# Mutating a minibinder against formin-binding protein 1-like

The target was formin-binding protein 1-like.

Target sequence: GPLGSHMKGPALEDFSHLPPEQRRKRLQQRIDELSRELQKEMDQKDALNKMKDVYEKNPQMGDPSSLHPKIAETTSNIERLRMEIHKNEAWLSEVEGKVSQRSE

Starting binder: SAAEREIAELREALKSLGKRVVAISSAASSPGLSERQRRAIAEAAEGARREVRRIFRQIDRLFREVGPNEVVDLLLELGEIIAGLV

Here is the predicted structure of the unmutated complex.
């Protein structure tokens, strides 16, 4: 049967044990890391599209469809990273509300 | 690293190929070519196309090992060289 394997992974670091100010910093660091990874994947997709153009202009060299698995993988990574960034941004917004309340 | 060495070697091969293609195009543009000269130029162009295919296979293999970001500029340069053969 299905299993609950949601507990472990580098993208799911739990900062809830930290004070709000430190948790805010760690969430921002995580967002920055994820954003850098997202930019890398977007650059890869751009590179793959440029390569596909060369393949299409030169069909005797290679089949442009041979790039499809990597394009699909990169596209999937982009969507995953966007979702992770959005989730961490929501958590950061929540923590920033708590930091504001504490300063009162 | 081994990949950086391969990329450097491919870059040198592309420079050499580019010079060959320019020379072929220049010769093909000369007025008054004899039939023998035309055949020699066609044979040189075919040789350049074989080198294009060899380099392309190496770029494609390397792409699968190190990803598209590391090799896209090599492939774009190869595409420019191919356009010069046309």
């Amino acid at each position: 049967g299905p299993l609950g394997s949601h507990m472990k992974g580098p993208a799911l670091e739990d900062f809830s044990h930290l004070p709000p100010e430190q948790r805010r910093k760690r969430l921002q660091q995580r967002i920055d890391e994820l954003s850098r990874e997202l930019q890398k994947e977007m650059d890869q997709k751009d590179a793959l599209n440029k390569m596909k153009d060369v393949y299409e202009k030169n069909p005797q060299m290679g089949d442009p469809s041979s790039l499809h698995p990597k394009i699909a993988e990169t596209t999937s990574n982009i969507e995953r990273l966007r979702m992770e960034i959005h989730k961490n941004e929501a958590w950061l917004s929540e923590v920033e509300g708590k930091v504001s309340q504490r300063s009162e | 690293s081994a990949a950086e060495r391969e990329i450097a070697e491919l870059r040198e091969a592309l420079k050499s190929l580019g010079k060959r293609v320019v020379a072929i195009s220049s010769a093909a543009s000369s007025p008054g070519l004899s039939e023998r000269q035309r055949r020699a130029i066609a044979e040189a162009a075919e040789g350049a196309r074989r080198e294009v295919r060899r380099i392309f296979r190496q770029i494609d293999r390397l792409f699968r090992e190190v990803g598209p970001n590391e090799v896209v500029d090599l492939l774009l340069e190869l595409g420019e060289i191919i356009a010069g053969l046309v």

All structures and outcomes here were computed predictions, untested by experiment.

## Mutant 1

Glutamine in place of both Pro68 and Val72, on the binder's third helix, appeared to compromise predicted binding severely. Pro68 had rested against target Gln44 and Leu48, and Val72 against target Ala47, Lys50 and Met51. The mutant could not be placed reliably. Polar amides may have suited this largely nonpolar patch poorly, though neither mutation could be blamed alone.

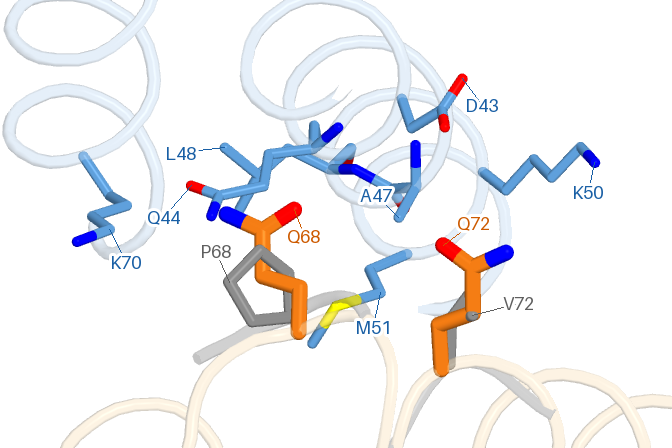
Glutamine in place of Pro68 and Val72, overlaid on the baseline pose, with old side chains gray, new ones orange and target residues, including Leu48 and Met51, blue. These views use one predicted model apiece and draw its polar contacts as dashes; the description keeps to bonds found in a majority of the models.

## Mutant 2

With valine in place of Ile82 on the third helix, the predicted verdict was impairment. The shorter side chain still met target Asn58 and Met61. Elsewhere, binder Leu78 reached Met61, while binder Asn69 lost its hydrogen bond to the backbone of target Gln44. These mixed changes gave no clear explanation.

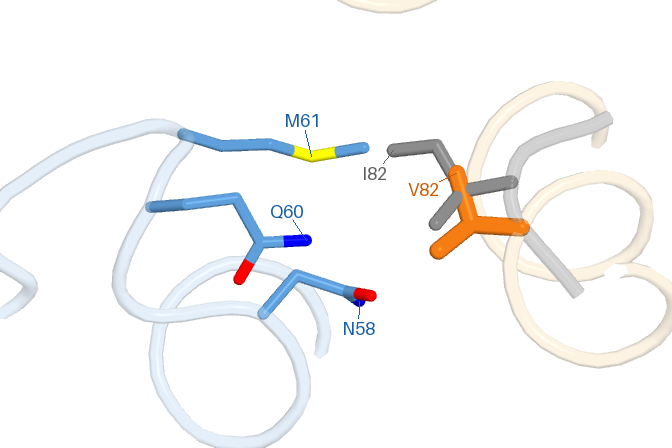
Valine in place of Ile82, near target Asn58, Gln60 and Met61.

## Mutant 3

Threonine in place of Val72 and proline in place of Gly79 rendered the binder less potent than the baseline in the prediction. No dependable pose emerged. Threonine brought a hydroxyl to a packing position, and proline, replacing a glycine that had grazed target Val54, may have distorted the third helix.

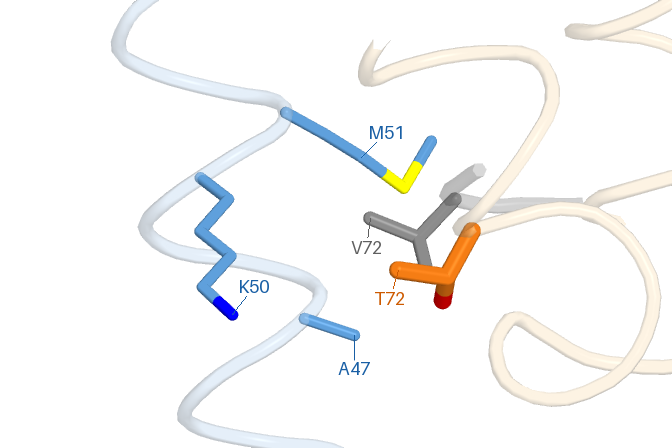
Threonine in place of Val72, overlaid on the baseline pose near target Ala47, Lys50 and Met51.

## Mutant 4

The mutant with glutamate in place of Asp60 and arginine in place of Pro68 was a far weaker predicted binder than the baseline. Asp60, on the second helix, had hydrogen-bonded to target Tyr55. The new pose was uncertain, but a long, charged arginine plausibly fitted badly beside target Leu48.

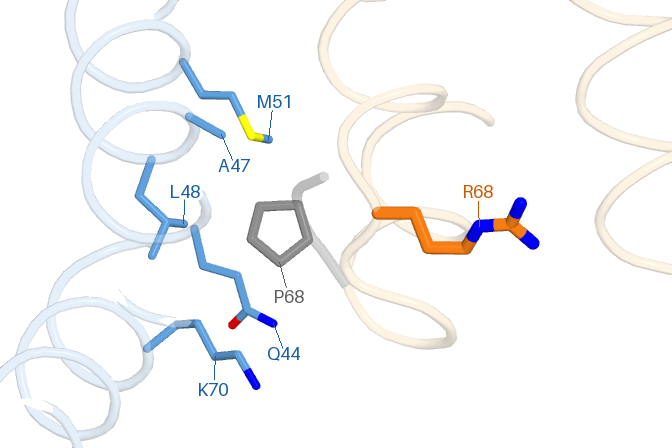
Arginine in place of Pro68, overlaid on the baseline pose near target Gln44 and Leu48.

## Mutant 5

Valine in place of Leu75, on the third helix, gave tighter predicted binding and entered the baseline. Leucine had touched target Met51, Val54 and Tyr55, whereas valine kept only Met51 and Val54. Binder Val71 gained contact with Met51, and binder Asp60 lost its hydrogen bond to Tyr55. The smaller side chain perhaps let the helix settle differently against the target.

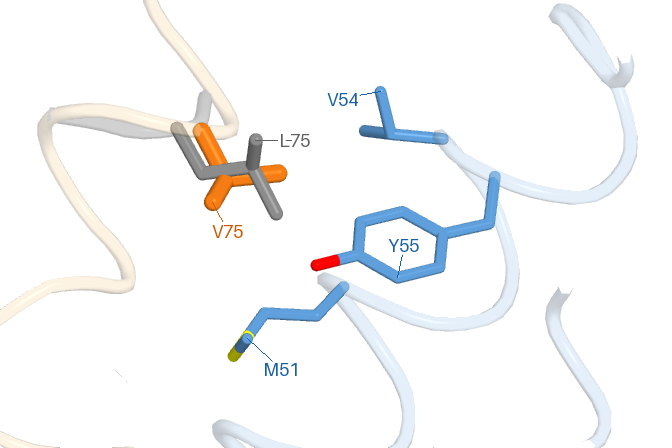
Valine in place of Leu75, near target Met51, Val54 and Tyr55.

## Mutant 6

Isoleucine in place of Asn69 and phenylalanine in place of Val75 appeared to leave predicted binding about the same, and neither was kept. Ile69 touched target Asp43 as well as Gln44. Phe75 added target Tyr55 and Met61, but binder Val71 lost target Met51. Gains and losses may have cancelled.

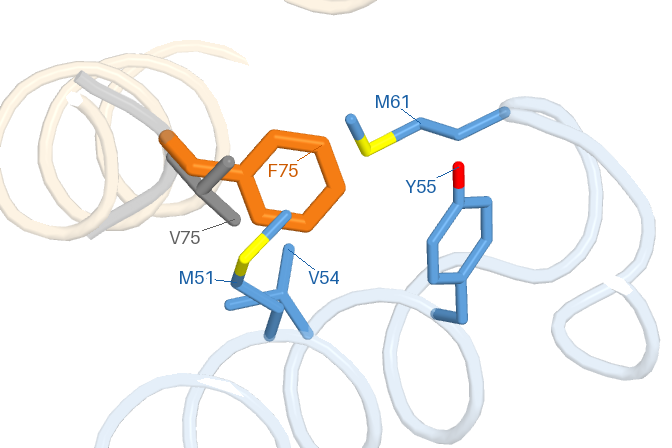
Phenylalanine in place of Val75, near target Met51, Val54, Tyr55 and Met61.

## Mutant 7

By the predictions, alanine in place of Val75 greatly compromised binding. Its lone methyl hardly reached target Met51 and Val54. Binder Asn69 also lost target Gln44, and binder Val72 lost Met51, although binder Pro68 gained target Ala47. Position 75 seemed to need at least valine's bulk.

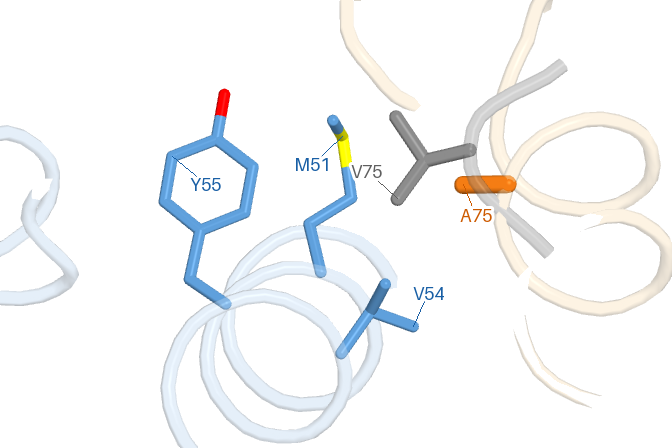
Alanine in place of Val75, near target Met51, Val54 and Tyr55.

## Mutant 8

With alanine in place of Ser25 and leucine in place of Phe56, the computed verdict was improvement, and both were carried forward. Position 25, on the first helix, had no consistent target contact before or after. On the second helix, Phe56 had met target Tyr55, Met61 and Gly62, while leucine retained only Met61. Binder Leu76 and Ile82 drew away from target Lys50 and Asn58, respectively. These losses did not explain the gain.

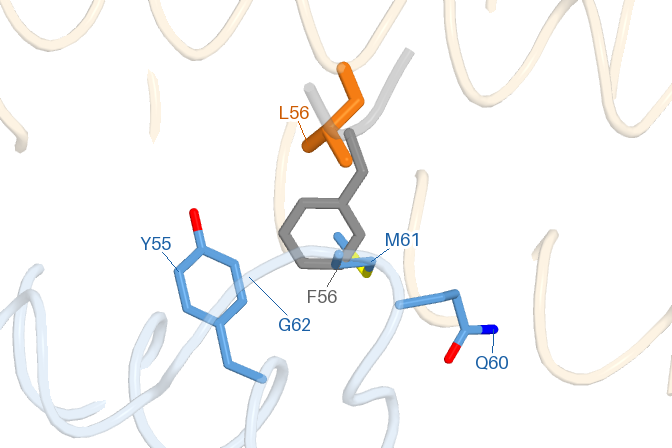
Leucine in place of Phe56, near target Tyr55, Met61 and Gly62.

## Mutant 9

Lysine in place of Leu76, on the third helix, rendered the modelled binder less potent. Leucine had brushed target Lys50 and Val54, and lysine brushed only Val54. Repulsion between the new positive charge and Lys50 was a plausible cause.

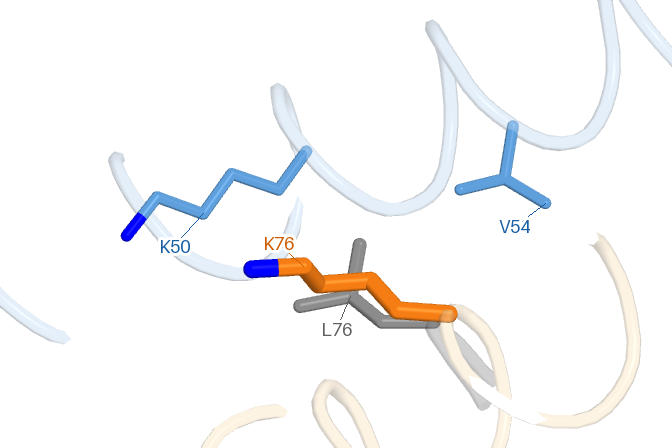
Lysine in place of Leu76, near target Lys50 and Val54.

## Mutant 10

The mutant with phenylalanine in place of Val72, set against the baseline, was a much weaker predicted binder. The ring still met target Ala47, Lys50 and Met51, but binder Val71 lost Met51. The extra bulk may have propped the helix away from the target.

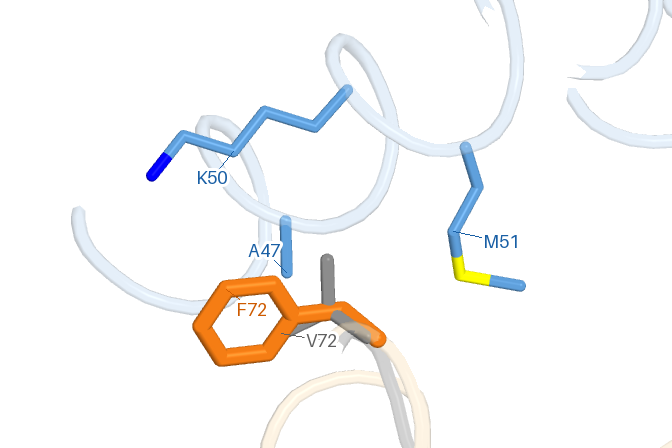
Phenylalanine in place of Val72, near target Ala47, Lys50 and Met51.

## Mutant 11

Serine in place of Val72 and isoleucine in place of Leu78 gave far weaker computed binding. Serine kept target Ala47 and Met51 but lost Lys50, while position 78, further along the third helix, still met target Met61. Poorer packing by the small, polar serine was a likely cause, though it was not isolated.

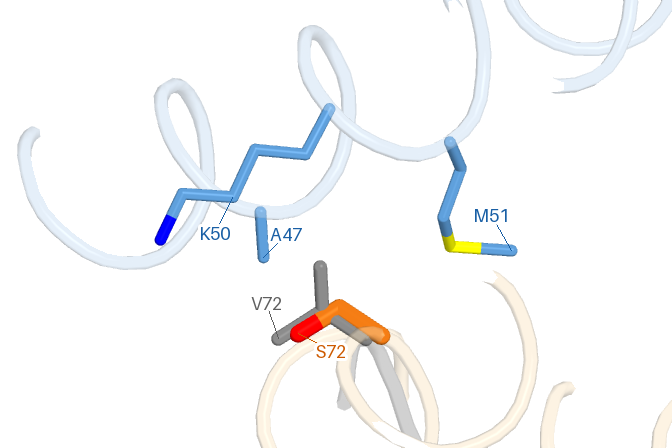
Serine in place of Val72, near target Ala47, Lys50 and Met51.

## Mutant 12

Glutamate in place of Leu76 appeared to improve predicted binding and joined the baseline. It lay against target Lys50, which leucine had only skimmed. Together with the setback from lysine here, this suggested a preference for negative charge, although no salt bridge was seen.

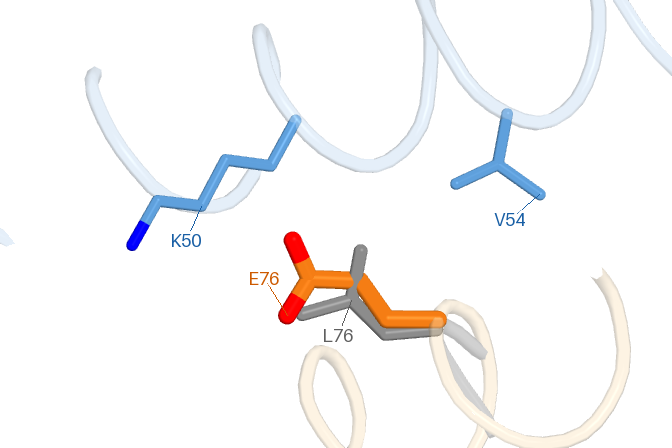
Glutamate in place of Leu76, near target Lys50 and Val54.

## Mutant 13

In the modelling, leucine in place of Pro68 badly compromised binding. Proline had nestled against target Gln44 and Leu48, and the mutant had no trustworthy pose. Nonpolar character alone seemed insufficient, so proline's compact ring or restricted backbone probably mattered.

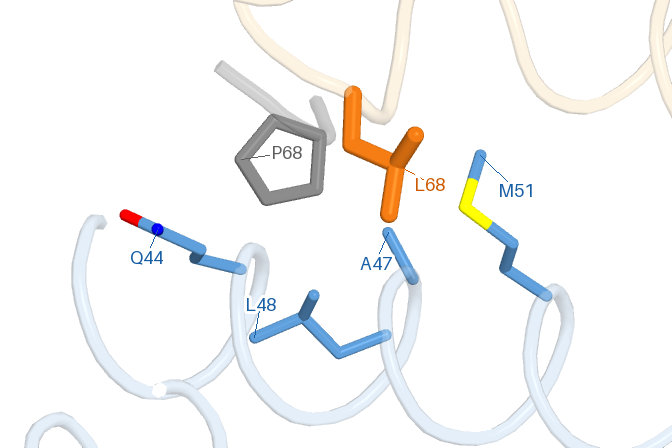
Leucine in place of Pro68, overlaid on the baseline pose near target Gln44 and Leu48.

## Mutant 14

When phenylalanine returned in place of Leu56, the predicted verdict was severe impairment. The ring regained target Tyr55 alongside Met61, and binder Ile82 regained target Asn58, so the contacts did not explain the loss. Because binder Ala25 remained, this reversal showed that Leu56 mattered in itself.

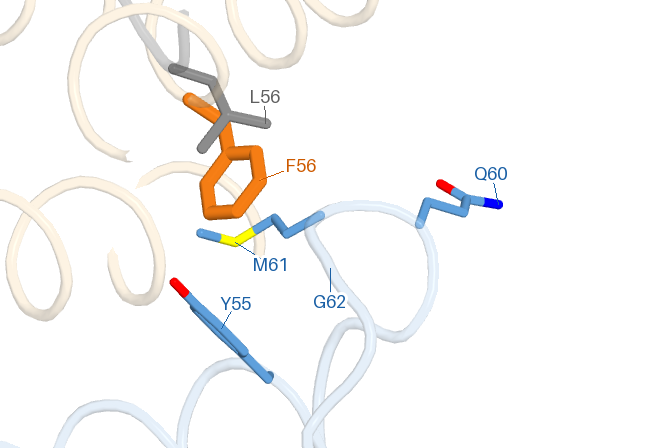
Phenylalanine in place of Leu56, near target Tyr55 and Met61.

## Mutant 15

Valine in place of Asn69 and glutamine in place of Gly84, both on the third helix, rendered the modelled binder more potent and were kept. Valine still met target Asp43 and Gln44 but gave up the hydrogen bond to the latter's backbone, while binder Pro68 gained target Ala47. Position 84 made no lasting target contact either way. Better packing or a helix steadied by replacing glycine could have been responsible.

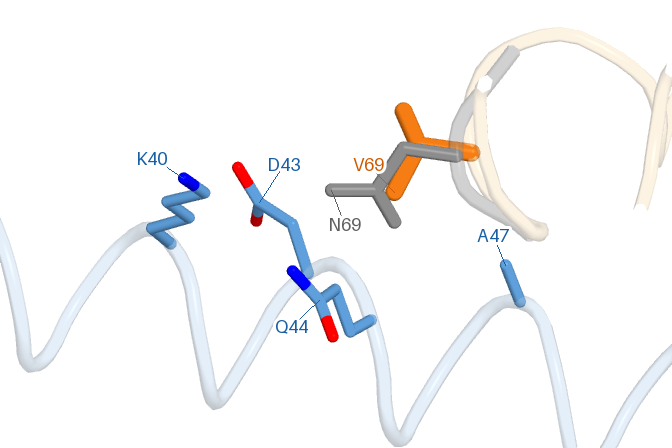
Valine in place of Asn69, near target Asp43, Gln44 and Ala47.

## Mutant 16

The mutant with glutamate in place of Pro68 and lysine in place of Leu78 was predicted to be a far weaker binder. Its placement was unresolved. Both mutations put charges where nonpolar side chains had packed, Pro68 against target Gln44, Ala47 and Leu48, and Leu78 against target Met61. Either could have done the damage.

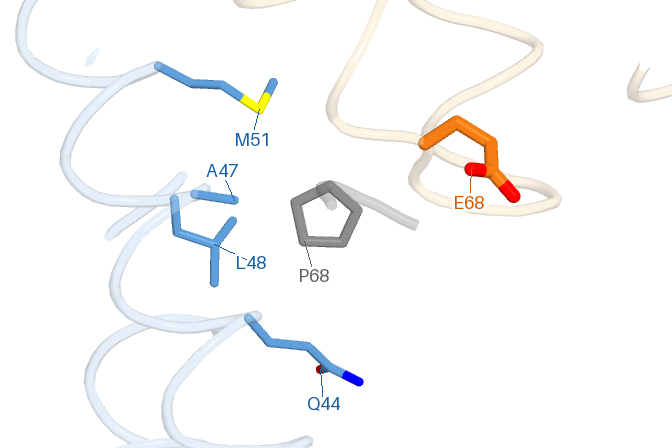
Glutamate in place of Pro68, overlaid on the baseline pose near target Gln44, Ala47 and Leu48.

## Mutant 17

Valine in place of Pro68 and alanine in place of Val72 gave much weaker predicted binding. Val68 added target Met51 to proline's contacts, but Ala72 held only target Ala47. Binder Phe63, on the second helix, lost target Leu48, Leu67 and Lys70. A new salt bridge between binder Asp73 and target Lys50 apparently could not offset the lost packing.

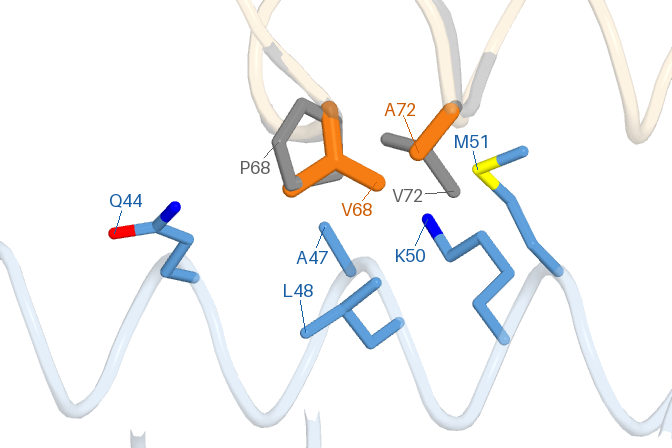
Valine in place of Pro68 and alanine in place of Val72, near target Ala47, Leu48, Lys50 and Met51.

## What the predictions favored

The best design was mutant 15, predicted to bind far better than the start. It carried Ala25, Leu56, Val69, Val75, Glu76 and Gln84.

Final binder: SAAEREIAELREALKSLGKRVVAIASAASSPGLSERQRRAIAEAAEGARREVRRILRQIDRLFREVGPVEVVDLVEELGEIIAQLV

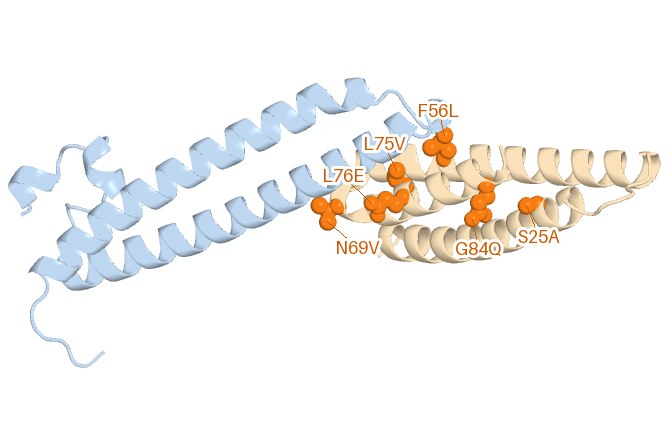
The final complex, with the target pale blue, the binder pale orange and side chains differing from the start as orange spheres.

The predictions favored compact, nonpolar side chains along the binder's third helix: proline at 68 against target Gln44, Ala47 and Leu48, valine at 72 against target Ala47, Lys50 and Met51, and valine at 75 against target Met51 and Val54. They also favored glutamate at 76 beside target Lys50, and leucine at 56 and isoleucine at 82 beside target Met61. Binder Phe63, Val69, Val71 and Leu78 completed the packing, though none was tested alone.

The predictions argued against replacing Pro68, putting phenylalanine at 56 or 72, shrinking 75 to alanine or 82 to valine, and placing lysine at 76. Smaller or polar residues at 72 also fared poorly, though always alongside another mutation. Overall, fit and suitable charge seemed to matter more than touching additional target residues.